# Shaping a minibinder for an Hsp90 ATPase activator homologue

Our target is the Activator of Hsp90 ATPase homologue 1/2-like C-terminal domain-containing protein from Phytoactinopolyspora.

Target sequence: MQDSIEREVVVRAPIERVWAVLTEPTYVGRWFGQHAEFDLREGAPARFGWDEHGWFSARIEKVERPHLFSFRWAEDPDVALEDSPSTLVEFTLTDAGEGTRVHVTESGFASFPQARHRVALDDHIEGWRIELGDLVALLDELDGVVAP

Starting binder: MLVSEEYLESLGLSKEEKEMNKKELKEYRENGSIFYLEFESGIEVIMSLTEEDADILEKYLNQ

Predicted complex (target, then binder):
Amino acid sequence: MQDSIEREVVVRAPIERVWAVLTEPTYVGRWFGQHAEFDLREGAPARFGWDEHGWFSARIEKVERPHLFSFRWAEDPDVALEDSPSTLVEFTLTDAGEGTRVHVTESGFASFPQARHRVALDDHIEGWRIELGDLVALLDELDGVVAP
Amino acid sequence: MLVSEEYLESLGLSKEEKEMNKKELKEYRENGSIFYLEFESGIEVIMSLTEEDADILEKYLNQ
């Protein structure tokens, strides 16, 4: 069973801008759902909100500015993280001179109940396509980059 | 360079994957704003391409 989703994002924004957009709750709520609440500290609780679905519990895992940010988050809204299947999301940022490369993985799907595995995986695959597109669009907007 | 020949070669696309993405790049240049470079494995590289980036990518995909 597939355990992970892997993506890469390539943008012209400088690494510190990308870091801010991934780790500041106000920015996160502009591309990853609609709301985010957390202190940027390893082990801290977090919540991510979708207006139509509720709030998803999470825990901040790694914070190594400006290169590594990760959190574990619940599949089910409005329950404790420990009471839901969960996945680990990791962002790894690389300064590429004229811009930034962001490697994104979400892992842990193989531990989901068999009946939920395919649906959860498909939902998250579609979600990442949408959300990472929104991330790129937000970064382009903030840096004044207009696509040709 | 952010979208360079070196970077693109490091991605390791097969001949079949290059052909798949050639079609997608053509559609992107006509109508798109965000390009999704796709692998048969399901991995995607998401990018906003300048005209120069798109030219470099197109050359790579045609090799």
């Amino acid at each position: 069973m597939q355990d992970s989703i892997e993506r890469e994002v390539v943008v012209r924004a400088p690494i510190e801008r990308v870091w801010a957009v991934l780790t500041e709750p106000t920015y996160v709520g502009r591309w990853f759902g609609q709301h985010a609440e957390f202190d940027l500290r390893e082990g801290a609780p977090a919540r991510f909100g979708w207006d139509e679905h509720g709030w998803f519990s999470a825990r901040i895992e790694k914070v190594e500015r400006p290169h590594l940010f990760s959190f574990r988050w619940a599949e089910d809204p409005d329950v404790a993280l420990e009471d839901s299947p969960s996945t680990l999301v990791e962002f790894t940022l690389t300064d590429a001179g004229e811009g930034t490369r962001v490697h994104v993985t979400e892992s842990g799907f193989a531990s989901f109940p068999q009946a939920r595995h395919r649906v959860a995986l498909d939902d998250h695959i579609e979600g990442w396509r949408i959300e990472l597109g929104d991330l790129v669009a937000l970064l382009d907007e903030l840096d004044g980059v207009v696509a040709p | 360079m952010l979208v360079s020949e070196e970077y693109l070669e490091s991605l390791g696309l097969s001949k079949e994957e290059k052909e798949m993405n050639k079609k997608e790049l053509k559609e992107y240049r006509e109508n798109g704003s965000i390009f999704y470079l796709e692998f048969e494995s399901g991995i995607e590289v998401i990018m906003s391409l300048t005209e120069e980036d798109a030219d470099i990518l197109e050359k790579y995909l045609n090799q």

None of these binders has been made or tested; every structure and every effect on binding is a computed prediction.

## The paired strand and its surroundings

We begin with E44→Q + I46→V, both in the binder's second strand, where their backbones hydrogen-bond to the target's E8 and V10. The binder's E44 lies against target R7 and forms salt bridges with R7 and R129, while its I46 touches target R7 and L132.

This variant's predicted grip is looser than the starting design's. The backbone pairing survives and V46 still reaches target L132, but the salt bridges disappear, neither side chain touches R7, and binder I43 loses contact with target E6. Removing a charge and shortening a hydrophobic side chain could each be costly. The start remains the running best.

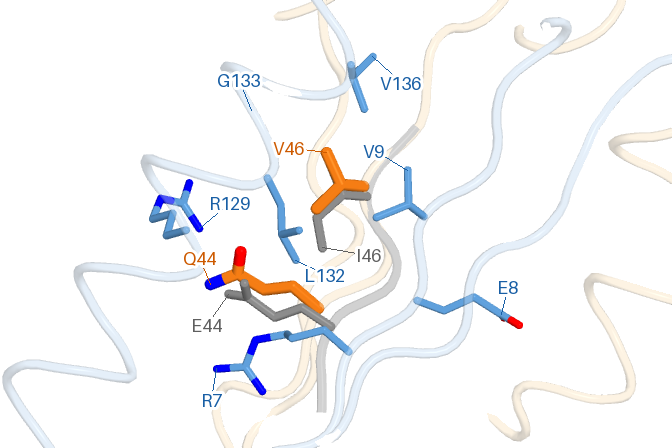
E44→Q + I46→V near target R7, E8, R129 and L132, with old side chains in gray, new ones in orange and target residues in blue. In every panel, a dashed line is a polar contact in that particular model; the text goes by what most predictions agree on, which may be fewer bonds.

Next comes T50→V, in the loop after that strand, where the binder's threonine rests against target R12. Predicted affinity goes down. Valine keeps that contact, and the binder even gains others, with target V9, V10 and A137. The contacts don't explain the decline, and we keep the threonine.

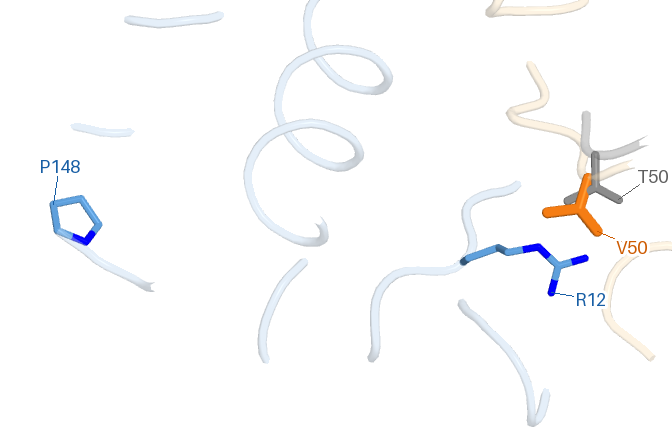
The binder's T50→V beside target R12 and P148.

Now consider I34→T + E44→K. The binder's I34 sits in a loop touching V136 on a target helix, and E44 is the glutamate that pairs with target R7 and R129.

The prediction marks this candidate as strongly affinity-reducing, and no reliable bound arrangement emerges. A lysine facing arginines would plausibly be repelled, and threonine offers the target's valine less hydrophobic surface, but we can't apportion the loss. Neither substitution is kept.

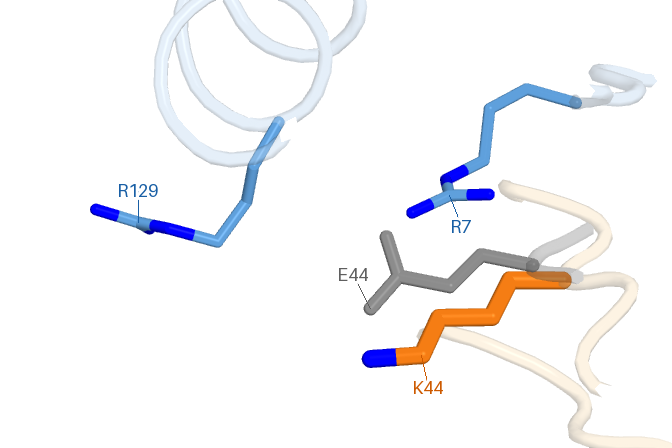
The binder's E44→K with target R7 and R129.

What about E51→R? This reverses a charge in the binder's third helix, at a residue with no lasting contact with the target. It leaves the modelled hold about as it was. The arginine finds no regular partner either, although binder I46 picks up target V9. This position probably contributes little to the interface, and the running best is unchanged.

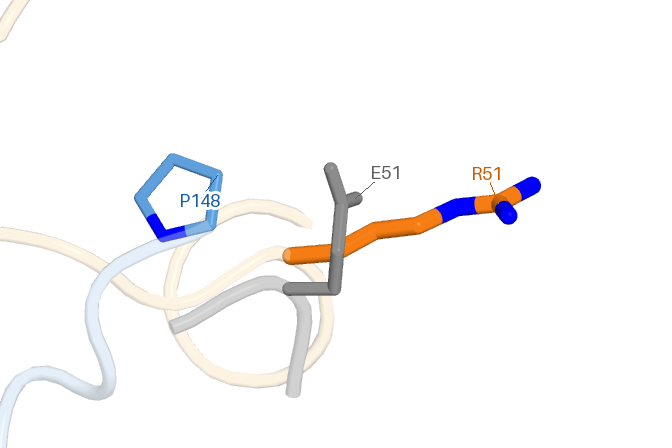
The binder's E51→R shown with target P148.

Back in the binder's second strand, I43→K replaces an isoleucine that leans against target E6. The variant's computed grip is tighter than before. Lysine preserves the contact and adds a salt bridge to E6. The likely reason is that its hydrocarbon stem can do the isoleucine's job while its charged tip complements the acid. We carry I43→K forward in the new running best.

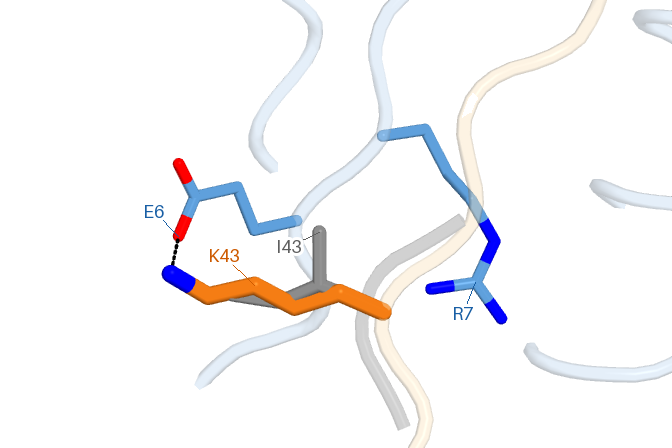
The binder's I43→K beside target E6 and R7.

## The face toward the target's helix, and its flanks

The next candidate is Y36→Q + I46→F. Y36, in the binder's first strand, lies along target R129 and hydrogen-bonds to its backbone. Binder I46 touches target R7 and L132 from the paired strand.

Predicted affinity falls sharply. Q36 only grazes R129, and the binder's E38 loses its salt bridge to that arginine. F46 keeps the backbone pairing and reaches target V9, R129, L132 and G133. Wider contact, then, is no guarantee of improvement. The new ring may crowd the helix, the tyrosine may be missed, or both. We set this pair aside.

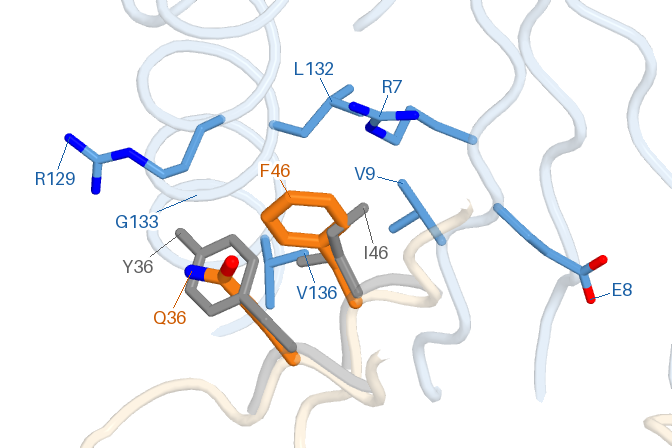
The binder's Y36→Q + I46→F among target R7, V9, R129, L132 and G133.

Now take Y7→A + I34→T. From the binder's first helix, Y7 hydrogen-bonds to target E8 and sits against E8, V10 and R101. Binder I34 meets target V136.

This pair is predicted to be strongly affinity-reducing, and the binder can't be placed on the target with any certainty. Alanine removes both ring and hydroxyl, which could matter. But I34→T also appeared in an earlier large loss, so we can't single out Y7. Both original residues stay.

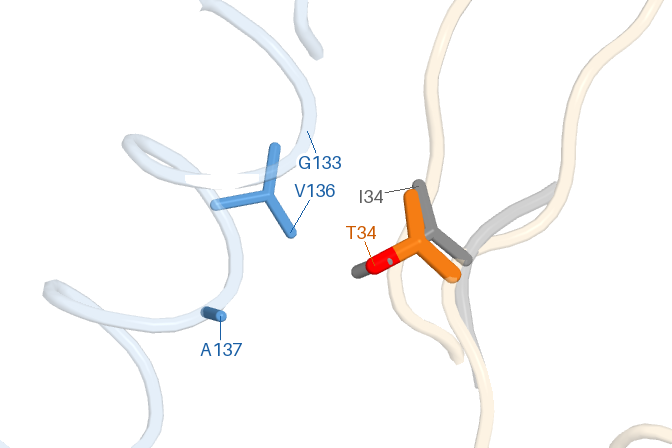
The binder's I34→T facing target G133, V136 and A137.

With S48→K, we change a binder loop serine that hydrogen-bonds to D140 on the target's helix. The substitution leaves the predicted hold tighter than the running best's. Lysine lies against D140 and forms a salt bridge with it, so its reach and charge plausibly suit this spot. S48→K joins I43→K in the running best.

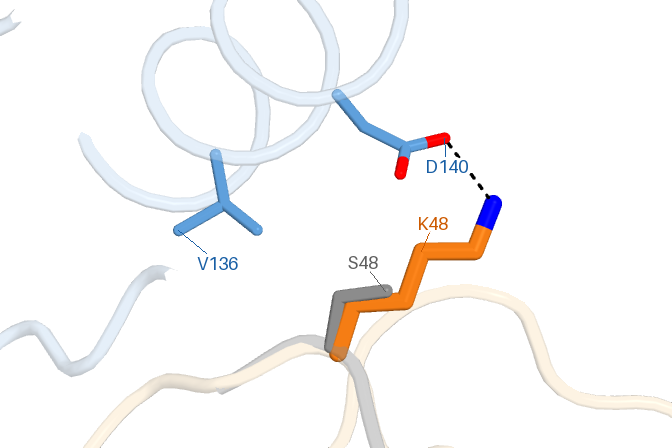
The binder's S48→K near target V136 and D140.

At the same position, K48→F exchanges that lysine, the partner of target D140, for an aromatic ring. The variant's expected grip is far looser than before. Phenylalanine touches target V136 and D140, but the salt bridge is gone, as is the hydrogen bond from binder Y36 to target R129. A bulky nonpolar ring may shield the aspartate from water while offering nothing in return. We keep the lysine.

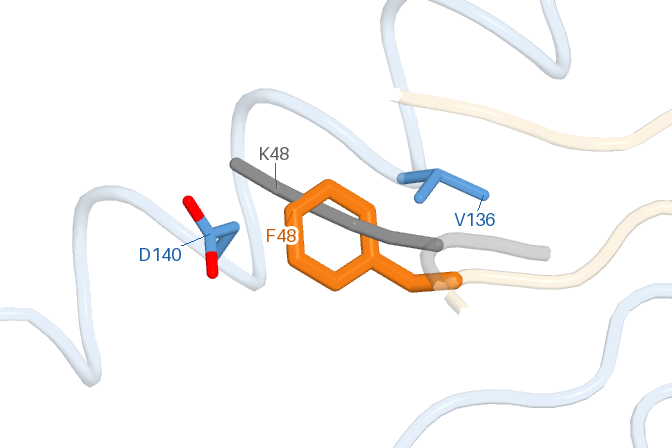
The binder's K48→F with target V136 and D140.

## Around the target's arginines

E44→N + T50→W alters the binder glutamate that bridges to target R7 and R129, together with the loop threonine beside target R12. Predicted affinity drops steeply, and there is no trustworthy model of the complex to inspect. Asparagine is shorter than glutamate and uncharged, while tryptophan may be too large for the loop. Either could be responsible, and neither goes forward.

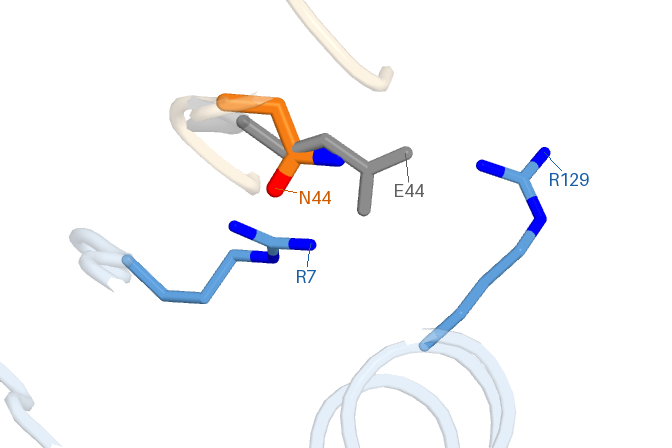
The binder's E44→N near target R7 and R129.

Y36→I, on its own, replaces the binder tyrosine that lies along target R129 and bonds to its backbone. The computed effect is affinity-reducing. Isoleucine makes no persistent contact with the target, and a new backbone hydrogen bond between binder E44 and target E6 doesn't make up the difference. A short, branched side chain apparently can't span the gap that the ring does, so Y36 stays.

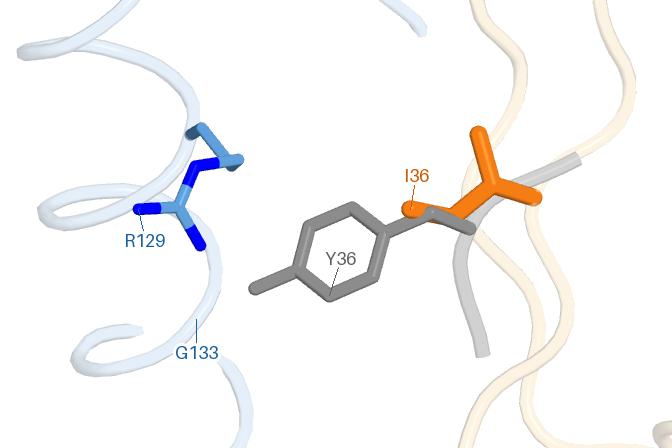
The binder's Y36→I beside target R129 and G133.

Now we have K48→D + D53→E. The binder's K48 forms a salt bridge with target D140, and its D53, in the third helix, forms one with target R12.

Together they leave the modelled hold about where the running best has it. D48 puts a negative charge near target D140, but also makes a backbone hydrogen bond to target R12, and E53 maintains the salt bridge. Elsewhere, the backbone of binder M1 bonds to target E98, while binder Y36 loses its hydrogen bond and binder M47 parts from target V10.

Gains may be offsetting losses here. Evidently a positive charge at position 48 isn't indispensable, at least alongside E53. The running best retains K48 and D53.

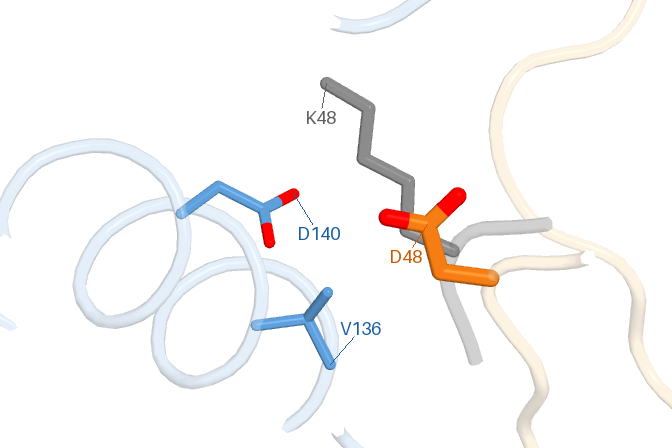
The binder's K48→D near target V136 and D140.

E44→D keeps the charge but shortens the binder side chain that engages target R7 and R129. This variant's predicted grip is looser than before. Aspartate preserves the backbone pairing with target E8 and the salt bridge to R129, but loses both the packing and the salt bridge with R7. That suggests charge alone is insufficient: the acid needs glutamate's length to reach R7. We keep E44.

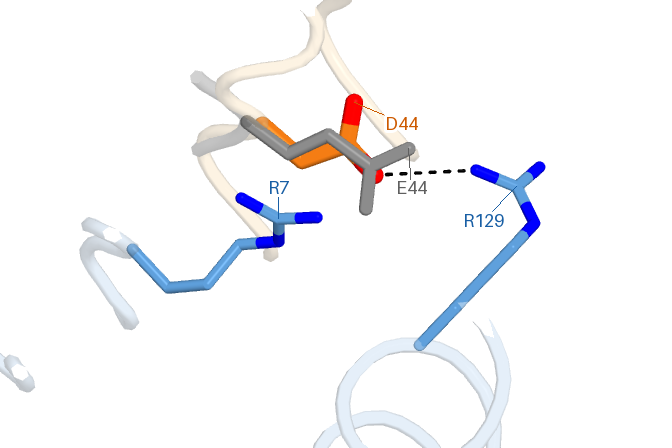
The binder's E44→D with target R7 and R129.

## The hydrophobic contacts

Our next candidate is I34→L + D53→E. The binder's I34 touches target V136, and its D53 pairs with target R12.

Predicted affinity goes up. Both new residues keep the same partners, and the changes appear elsewhere. Backbone hydrogen bonds form from binder M1 to target E98, binder E44 to target E6, and binder K48 to target R12. Meanwhile, the binder's L2 and Y36 lose their hydrogen bonds to target R101 and R129, respectively, and its I46 leaves target R7.

The binder may be settling into a slightly different fit. Neither substitution is tried alone, so the credit belongs to the pair, and both enter the running best.

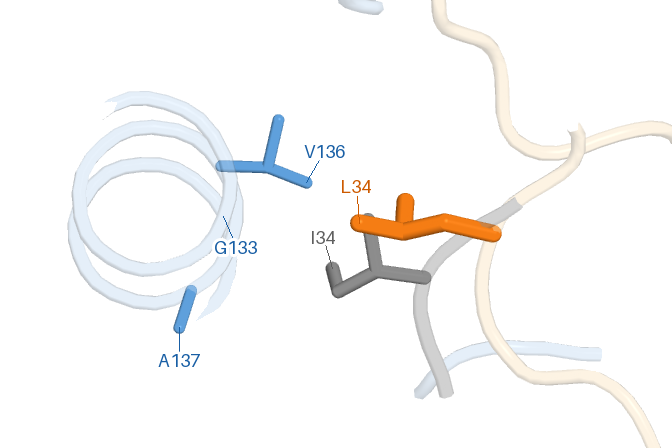
The binder's I34→L facing target G133, V136 and A137.

Near the binder's N-terminus, L2→K replaces a loop leucine nestled among target V10, V11, R12 and G99. The prediction classes this as affinity-reducing. Lysine finds no stable contact. Binder M1 gives up its bond to target E98, instead touching V10 and A96 and pairing with the backbone of V11. The site probably prefers a nonpolar occupant, and the rearrangement seems not to compensate. L2 stays.

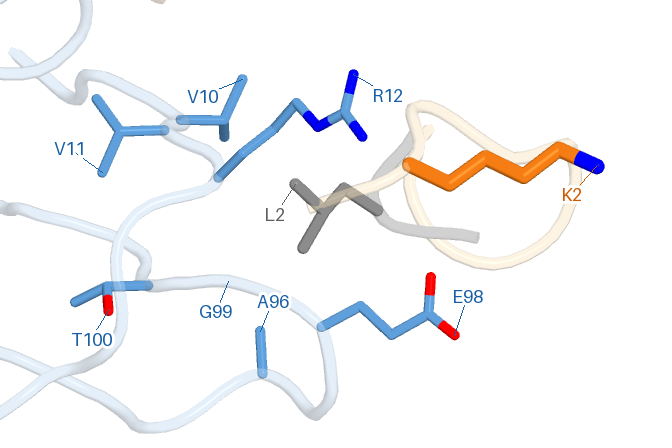
The binder's L2→K among target V10, V11, R12, A96, E98 and G99.

L34→R returns us to the binder loop residue that rests on target V136. It leaves the computed hold looser than the running best's. Arginine still touches V136 and also reaches target G133, but forms no salt bridge. A charge without a partner is probably a poor match for this nonpolar patch, so we keep the leucine.

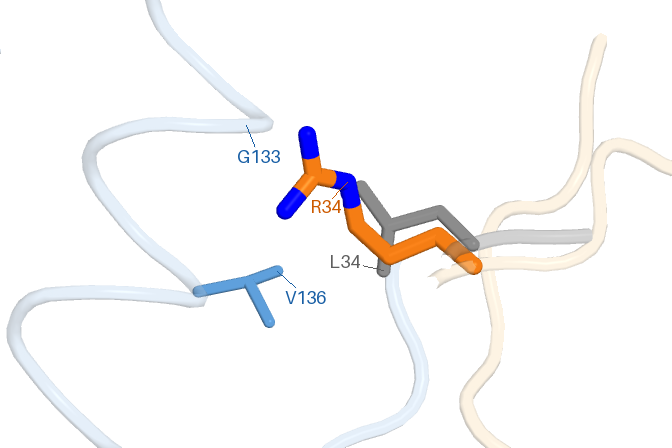
The binder's L34→R beside target G133 and V136.

I46→L moves a side-chain branch in the binder's paired strand, where isoleucine touches target V9 and L132 and makes backbone hydrogen bonds with E8 and V10. The variant's predicted grip is looser than before. Leucine retains all those partners, so the contacts offer no explanation. Isoleucine's shape may fit more closely, or its preference for strands may help. The substitution isn't kept.

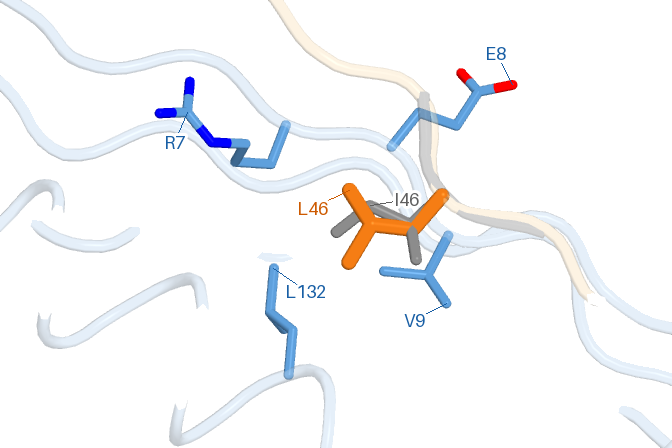
The binder's I46→L among target R7, E8, V9 and L132.

## The whole interface

The best design overall carries I34→L + I43→K + S48→K + D53→E. It is predicted to bind far better than the start, and its interface is modelled with confidence.

Final binder: MLVSEEYLESLGLSKEEKEMNKKELKEYRENGSLFYLEFESGKEVIMKLTEEEADILEKYLNQ

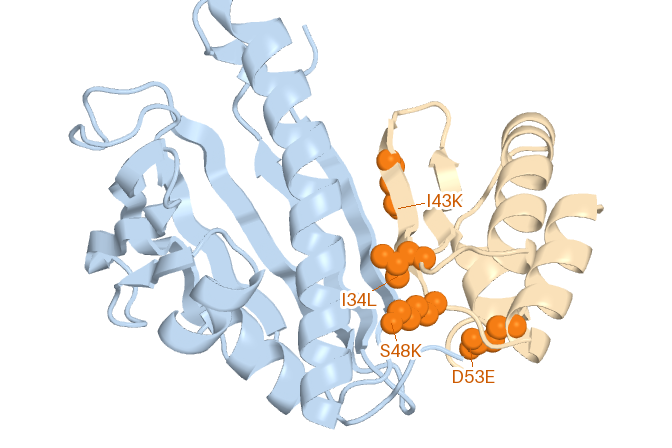
The final complex, with the target in pale blue, the binder in pale orange and the side chains from I34→L + I43→K + S48→K + D53→E as orange spheres.

So what does this target want? The predictions favor a binder strand, positions 42 to 46, whose backbone pairs with target E6, E8 and V10. Along it, they favor lysine at 43 for target E6, glutamate at 44 for target R7, and isoleucine at 46 against target V9 and L132. Even the conservative E44→D and I46→L reduce predicted affinity.

Around that strand, the models prefer leucine at binder position 2, an aliphatic residue at 34 against target V136, and tyrosine at 36 along target R129, where the ring seems to matter more than the hydrogen bond. Lysine at 48 suits target D140, though aspartate is tolerated alongside binder E53. The best design also keeps an acid at 53 for target R12, threonine at 50, and tyrosine at 7, whose separate contribution remains untested.

The predictions argue against positive charges at binder positions 2 and 34, a bulky ring at 48, and any loss of reach at 36 or 44. They also caution against judging a candidate by how much it touches: several that gain contacts are predicted to bind more weakly.